# Recognizing the helical surface of ClpS with a nanobody

A surface that mixes charged and hydrophobic side chains poses a double problem. A binder must cover the nonpolar atoms while compensating the polar groups for the water they lose. The site considered here, on the bacterial ATP-dependent Clp protease adapter protein ClpS, is such a surface, formed mostly by helices.

Target sequence: MYKVLMLNDDYTPMDFVVHILLKYFQKSEDEAVQIMLNVHQTGVGICGVYSFEIAETKVMQVIDDAKRNEHPLQCTLEKE

Starting nanobody: QVQLVESGGGLVQAEGSLRLSCLVSGDTSDGLIMGWYRQAPGKQREFVARIMNYSPPVYADSVRGRFTISKDNSKKTLYLQMGSLQPEDTAVYYCRLRMVEVYWGQGTQVTVSS

Predicted structure:
């Protein structure tokens, strides 16, 4: 199983981070806000844990959405 | 110091229309999620609609196709256009703003007569 990680940066808006968590990771509103705060405060947040293929797909979806909206948001995966 | 003030409620006949407004005042960074909830007498407060940047609006099944949520960032105002109103839509309607914390308005009464 692989963790999908979101990395903090100084440019991506908080509402975009919340949007990503709601859309691609099926988080509740409260969960999404808490993960967004974790990313901001600690530098990294766990978006979810998935099989390699699903995790890879979610990373690509996040990067594509960020690119379309001209945000530098970084997302990666790490073996659990 | 964020305050939400709803307006535009009132008495309307069935099949009528109303437009609710919610003015957001105070020291506001943009809200993360904005929405409308309603509470009929003797019932729990229920979700009506929400809007956020980057996504299409989301509606409760009971209002989809009849209500439209929108916002005007320059006026700091959230709207709910309500059409084809029915007596079942009678409720106090509340504006909700999600930032890190959640803020609620005081509510505006909508009464739909048959």
């Amino acid at each position: 199983m692989y963790k999908v990680l979101m990395l903090n940066d100084d440019y991506t808006p908080m509402d975009f981070v919340v949007h990503i968590l709601l859309k691609y990771f099926q988080k509740s509103e409260d969960e999404a806000v808490q993960i967004m705060l974790n990313v901001h405060q600690t530098g990294v947040g766990i978006c979810g844990v998935y099989s390699f293929e699903i995790a890879e797909t979610k990373v690509m979806q996040v990067i594509d959405d960020a690119k379309r909206n001209e945000h530098p948001l970084q997302c990666t995966l790490e073996k659990e | 110091q964020v305050q939400l003030v709803e307006s535009g409620g009132g008495l309307v006949q069935a099949e009528g229309s109303l437009r609710l407004s919610c003015l957001v005042s105070g020291d506001t960074s943009d809200g993360l999620i904005m929405g409308w909830y309603r509470q009929a007498p003797g019932k729990q407060r229920e979700f009506v609609a929400r809007i956020m940047n980057y996504s299409p609006p989301v509606y409760a099944d009971s209002v989809r196709g009849r209500f439209t949520i929108s916002k005007d960032n320059s006026k700091k105002t959230l709207y709910l256009q309500m059409g084809s109103l029915q007596p079942e839509d009678t409720a106090v309607y509340y504006c909700r703003l999600r930032m890190v914390e959640v803020y609620w308005g005081q509510g505006t009464q909508v009464t739909v007569s048959s």

Residues are numbered sequentially along each chain, not by an antibody convention, and all mutations are in the binder. Each mutant is made from, and compared with, the best design so far, called the incumbent. However plausible they look, the structures and binding effects are computed, not measured.

## Mutant 1

The combination M52I, N53V and R98N ranks far lower than the starting design. Originally, M52 in CDR2 lies against target V18, H19 and L22, N53 hydrogen-bonds to target D15, and R98 in CDR3 forms salt bridges with target E29 and D30. Valine cannot supply the hydrogen bond, nor asparagine the charge. The mutant has no reliable pose, and the three effects cannot be separated.

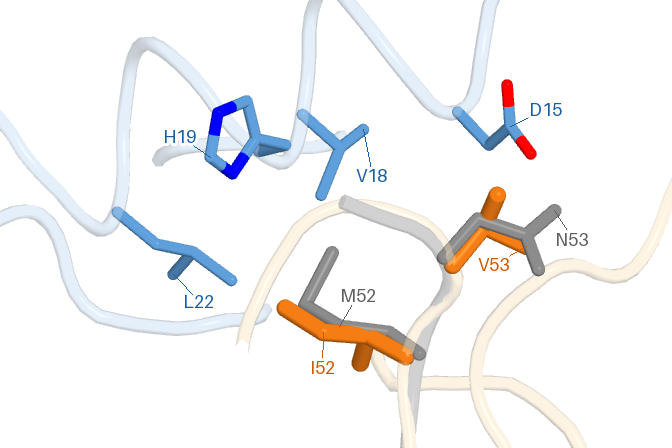
M52I and N53V, laid onto the earlier pose near target D15, V18, H19 and L22, with old side chains gray, new ones orange and target residues blue. Dashes in these pictures mark polar contacts in a single prediction; a bond that most other predictions lack is treated as absent in the text.

## Mutant 2

With M52V, Y54R and R98K, predicted affinity decreases sharply. The incumbent's Y54, in CDR2, contacts target D15, F16, H19 and N69 and hydrogen-bonds to H71. Arginine lacks its aromatic ring, valine has less reach than methionine, and lysine keeps arginine's charge without its broad guanidinium group. Any of these may contribute to the uncertain placement.

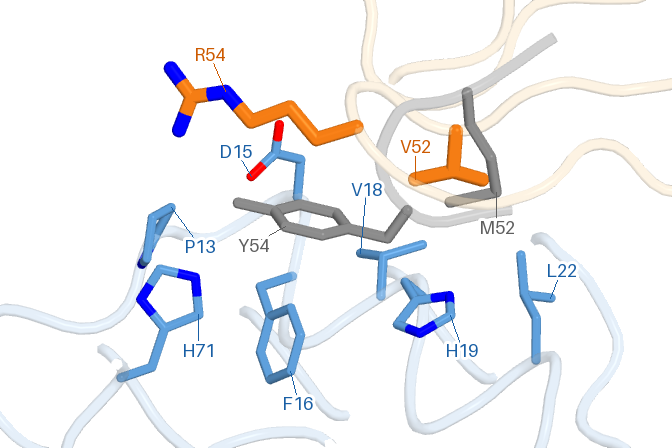
Y54R and M52V near target D15, F16, V18, H19, L22 and H71.

## Mutant 3

S55V with R96Y is strongly disfavored by the calculation, and no dependable pose emerges. Each mutation removes the means for a polar contact: S55 in CDR2 hydrogen-bonds to target H19, and R96 in CDR3 pairs with target E29.

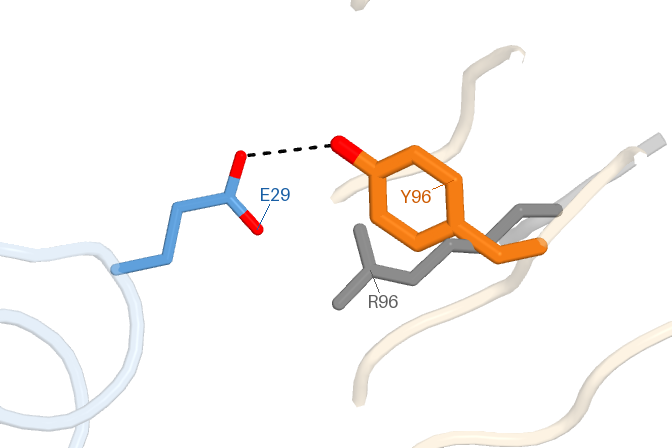
R96Y beside target E29.

## Mutant 4

The predicted effect of S55T and R96S is strongly negative. Threonine preserves the hydroxyl that meets target H19, whereas serine has neither the length nor the charge to bridge to target E29. Suspicion falls on R96S, but the mutations are confounded and the pose is unresolved.

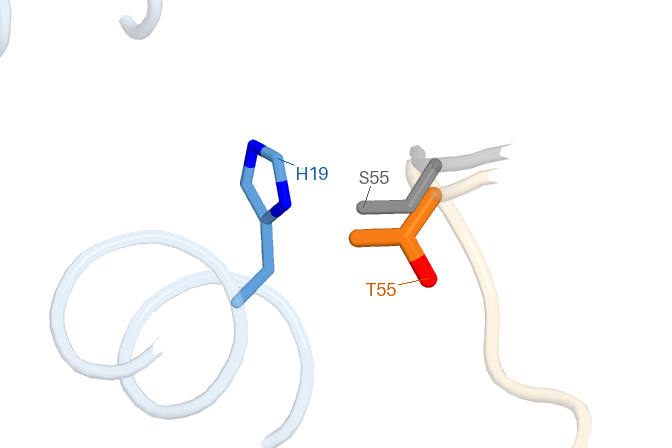
S55T beside target H19.

## Mutant 5

I33A with V100A is superior by the score and becomes the incumbent. In CDR1, A33 gives up isoleucine's contact with target E29. In CDR3, A100 only grazes target V33 and L37, where valine rested against L37. Meanwhile, binder L32 adds target V33 and M36 to its contacts with M14 and D15. The reduced bulk may let CDR1 settle closer, though neither mutation can be credited alone.

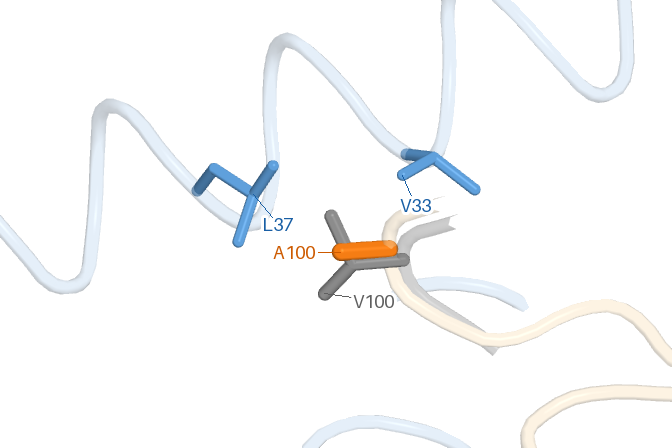
V100A near target V33 and L37.

## Mutant 6

R98L alone makes predicted affinity fall steeply and leaves the pose undetermined. Arginine lies along target E29 and V33 and forms salt bridges with target E29 and D30. Leucine can offer only hydrocarbon, which suggests that this acidic patch needs a long, positively charged partner.

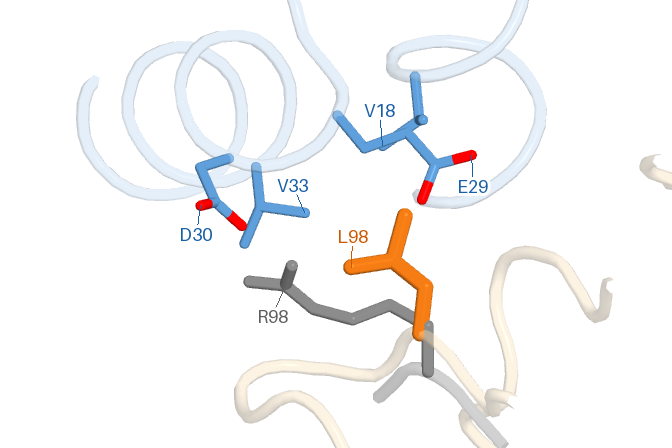
R98L near target V18, E29, D30 and V33.

## Mutant 7

The mutant carrying L32M, R50H and R96K is far inferior by the score. L32 fits against target M14, D15, V33 and M36, while R50 in CDR2 only skirts target L22 and E29. Lysine could in principle preserve R96's salt bridge, but without a trustworthy pose, neither that possibility nor the fit of the more flexible methionine can be judged.

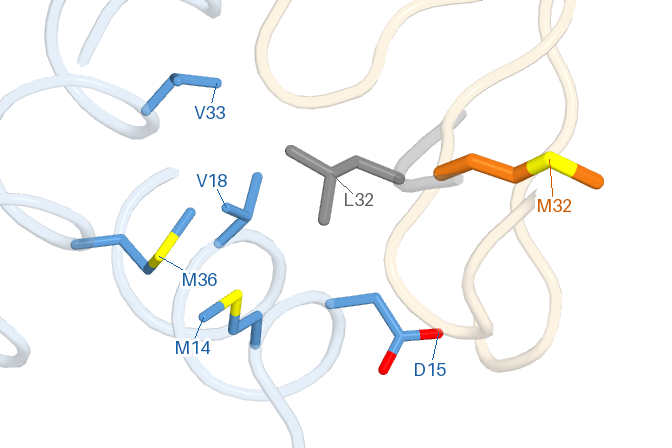
L32M, laid onto the earlier pose, near target M14, D15, V18, V33 and M36.

## Mutant 8

Together, Y54L, S55R and R96S rank much lower, with no credible placement. Leucine lacks the hydroxyl that Y54 presents to target H71, and serine lacks the charge that R96 presents to target E29. At position 55, a large cation replaces a serine now only weakly touching target H19.

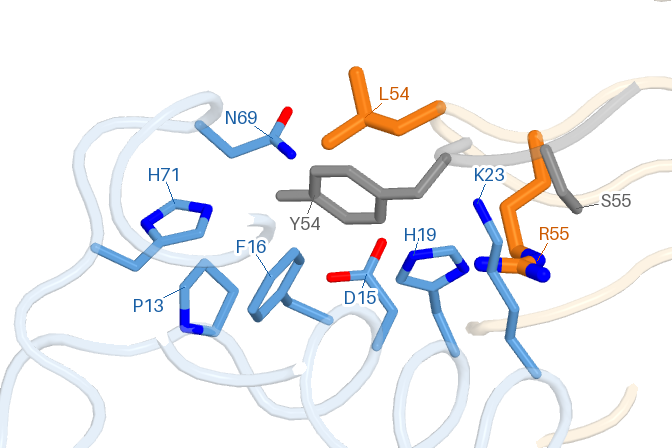
Y54L and S55R, laid onto the earlier pose, near target D15, F16, H19, K23, N69 and H71.

## Mutant 9

Predicted affinity increases with A33M, which is carried forward. Alanine makes no persistent contact, but methionine reaches target E29. Glutamate's methylene groups offer nonpolar surface, and an unbranched, flexible side chain may cover it with less crowding than the original isoleucine.

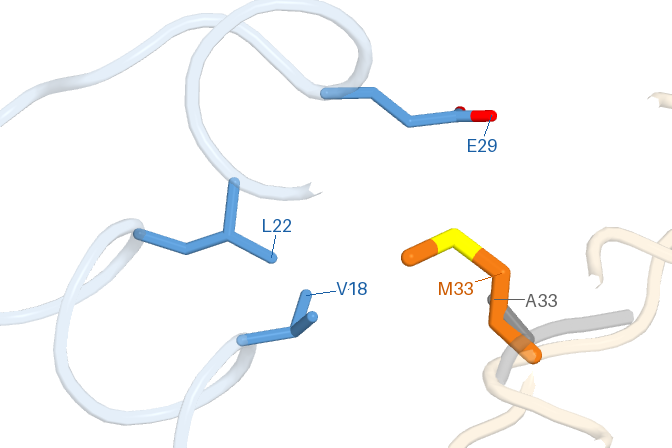
A33M near target V18, L22 and E29.

## Mutant 10

The calculation heavily disfavors M52L with R96H. M52 contacts target H19 and L22, but leucine retains only L22. Histidine, shorter than arginine and usually neutral, trades the salt bridge to target E29 for a glancing contact. Both losses plausibly matter.

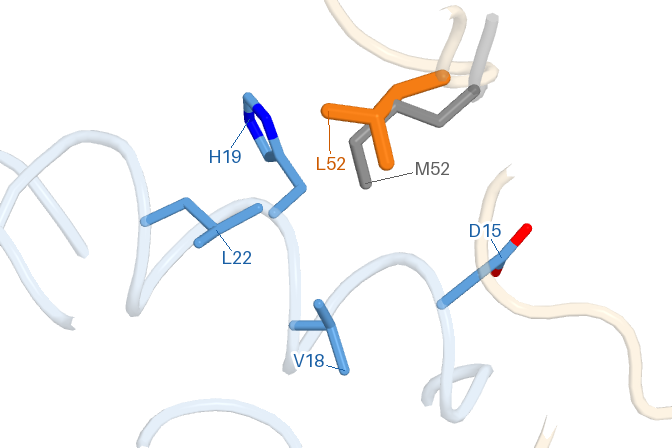
M52L near target D15, V18, H19 and L22.

## Mutant 11

Y54I, R96S and R98K have a large negative predicted effect. They remove the ring beside target F16 and H19 and replace both arginines facing target E29. The lysine's charge is not enough to preserve a well-defined pose in this combination.

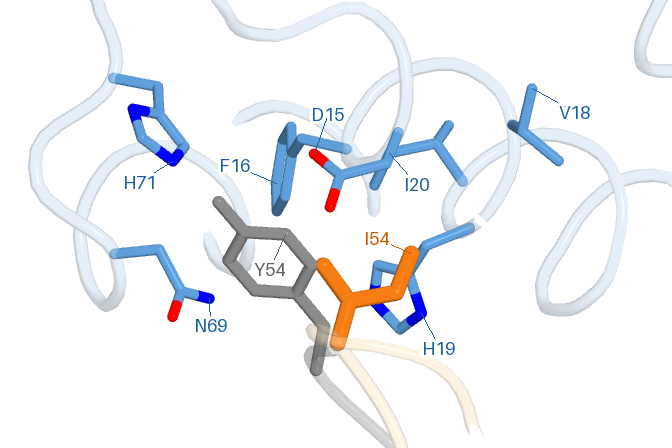
Y54I, laid onto the earlier pose, near target D15, F16, H19, N69 and H71.

## Mutant 12

L32V with Y54N ranks well below the incumbent. L32 by now spans target M14, D15, V18, V33 and M36, and Y54 covers the patch around target F16. Shortening both probably sacrifices buried surface, although the model is too uncertain to show it.

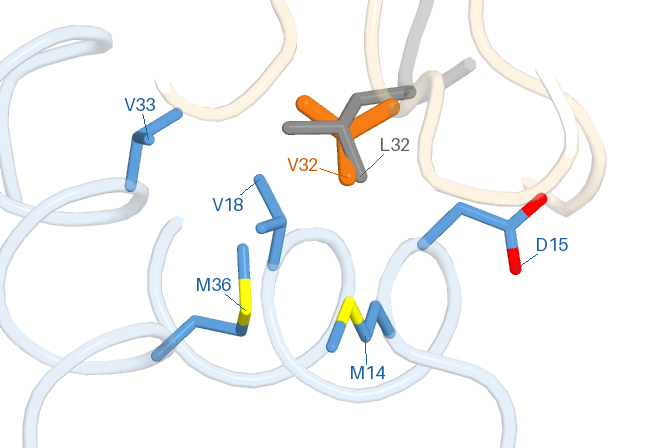
L32V near target M14, D15, V18, V33 and M36.

## Mutant 13

Y54N on its own is greatly inferior by the score. Asparagine merely brushes target F16, H19 and N69, losing the D15 contact and the hydrogen bond to H71. Binder S55 regains a hydrogen bond to target H19, without making up the difference. Polarity alone apparently cannot replace a broad ring that holds a hydroxyl at its tip.

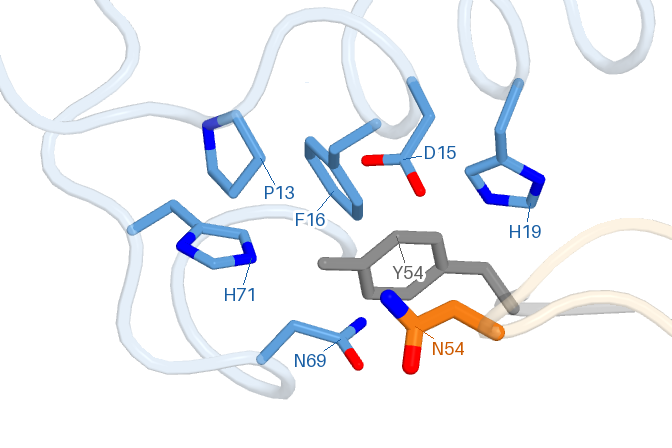
Y54N near target P13, D15, F16, H19, N69 and H71.

## Mutant 14

The calculation favors D30G, G31A and S55Q, and this mutant becomes the incumbent. In CDR1, position 30 loses a faint contact with target M14, and position 31 remains marginal to target D15. Where serine scarcely meets target H19, Q55 lies against it and hydrogen-bonds to both its side chain and its backbone. The longer reach of glutamine is a likely explanation, but the CDR1 mutations may contribute.

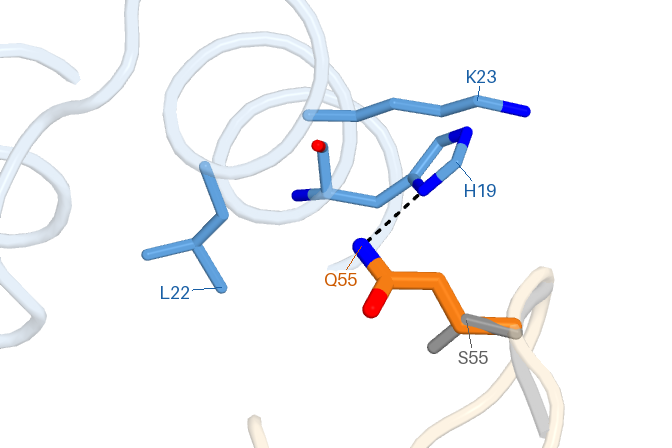
S55Q near target H19, L22 and K23.

## Mutant 15

Predicted affinity drops greatly with R50H, N53Q and Y54N. Positions 50 and 54 lose any lasting contact, and Q53 keeps the amide group but not the hydrogen bond to target D15. Binder M52 gains target D15 but loses L22, L32 loses target V18, and Q55 loses its backbone hydrogen bond. The interface appears to shift, and Y54N, already costly alone, could account for much of the decline.

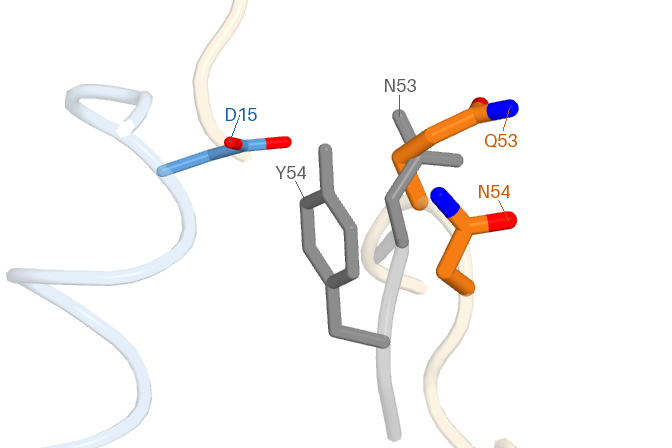
Y54N and N53Q near target D15, with the old binder laid onto the new pose.

## Mutant 16

L32F, R96S and A100T produce a much lower rank. Phenylalanine keeps most of leucine's contacts but loses target V18, and T100 only skims target L37. S96 no longer engages target E29, and binder R98 loses that residue too. Binder R50 forms a salt bridge to E29 instead, so a substitute ion pair does not rescue this combination.

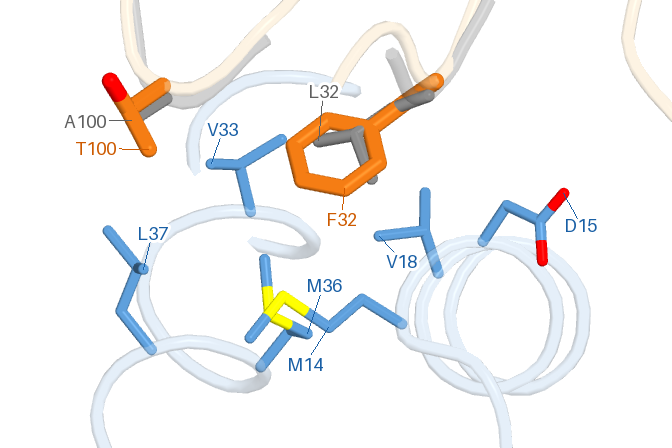
L32F and A100T near target M14, D15, V18, V33, M36 and L37.

## Mutant 17

For M52Y, the predicted effect is large and negative. Methionine fits against target V18, H19 and L22, whereas tyrosine keeps only a slight contact with L22. Binder Q55 also loses its hydrogen bond to the H19 backbone. A rigid ring probably cannot follow a contour that suits a slender, flexible chain.

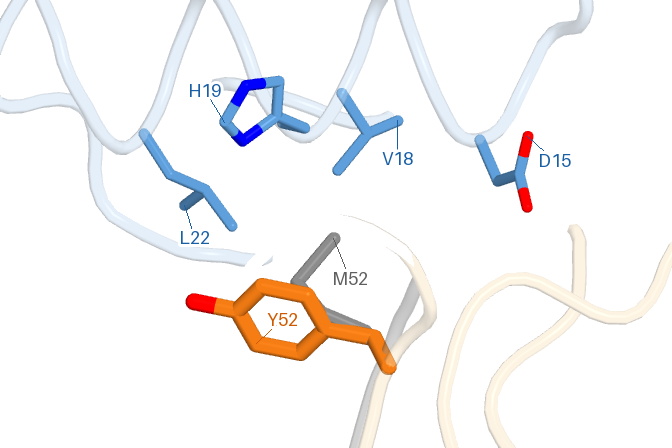
M52Y near target D15, V18, H19 and L22.

## Mutant 18

M33L with Y54I is markedly disfavored by the calculation, and its pose is unreliable. Leucine introduces branching where methionine meets target E29, and isoleucine removes the ring and hydroxyl directed toward target F16 and H71. The earlier sensitivity of position 54 points to Y54I, leaving the effect of M33L unknown.

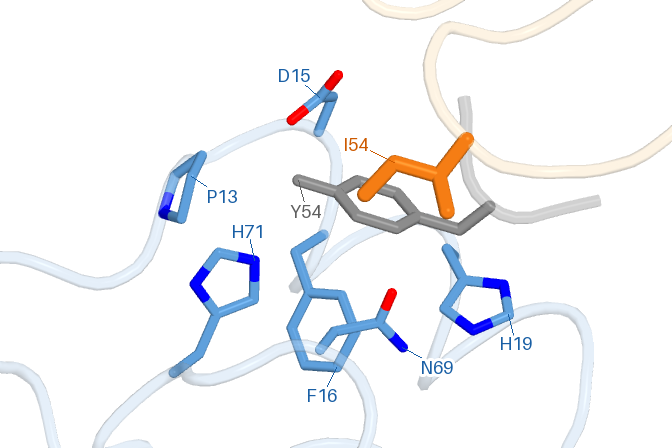
Y54I, laid onto the earlier pose, near target P13, D15, F16, H19, N69 and H71.

## Mutant 19

N53G ranks far below the incumbent. The hydrogen bond to target D15 dwindles to a marginal contact, and the unchanged binder Y54 loses target D15, F16 and H19. Asparagine therefore seems to position its neighbor, though glycine's backbone flexibility may also loosen the loop.

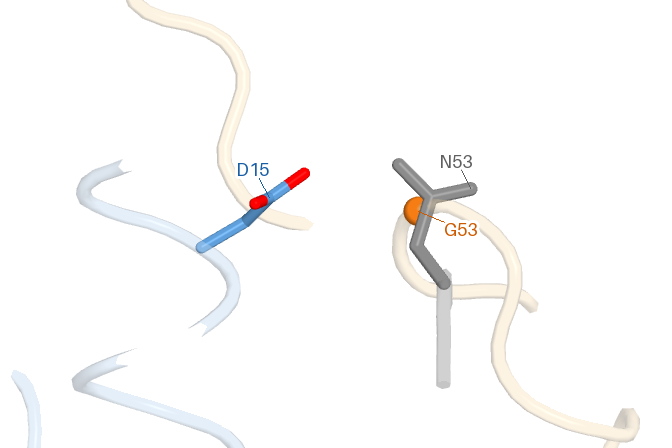
N53G beside target D15.

## What the target asks of a binder

The best design overall is mutant 14, which differs from the start by D30G, G31A, I33M, S55Q and V100A. It ranks far higher than the starting nanobody, and its interface is predicted with confidence.

Final nanobody: QVQLVESGGGLVQAEGSLRLSCLVSGDTSGALMMGWYRQAPGKQREFVARIMNYQPPVYADSVRGRFTISKDNSKKTLYLQMGSLQPEDTAVYYCRLRMAEVYWGQGTQVTVSS

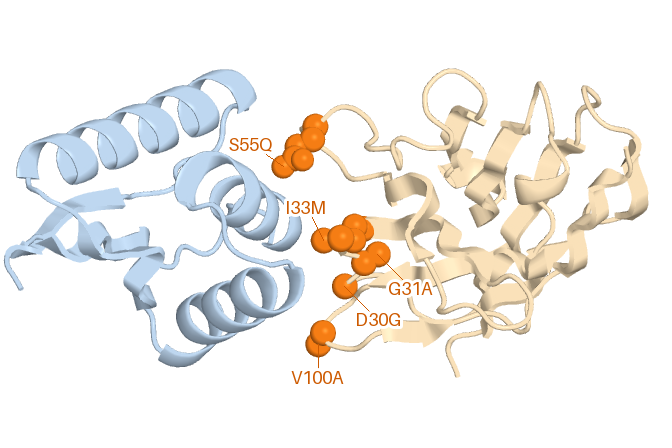
The final complex, with the target pale blue, the binder pale orange and side chains that differ from the start shown as orange spheres.

In CDR2, the predictions favor a flexible methionine at 52 against target V18, H19 and L22, an asparagine at 53 bonded to target D15, and a tyrosine at 54 that covers target F16 and reaches H71. Glutamine at 55 offers hydrogen bonds to target H19, although its benefit is seen only alongside other mutations.

In CDR1, the favored design places leucine at 32 on the largely hydrophobic patch of target M14, V18, V33 and M36, and methionine at 33 against target E29. In CDR3, arginines at 96 and 98 answer the charges of target E29 and D30, while a small residue suffices at 100. The evidence is more direct for R98 than for R96 or L32, which are never mutated alone.

The calculations argue against a ring at 52, loss of the side chain at 53, a small polar residue at 54 and a neutral aliphatic one at 98. Even conservative exchanges fare poorly in the combinations tried. The predictions favor preserving this core of close packing and ion pairs while adjusting the residues at its edge.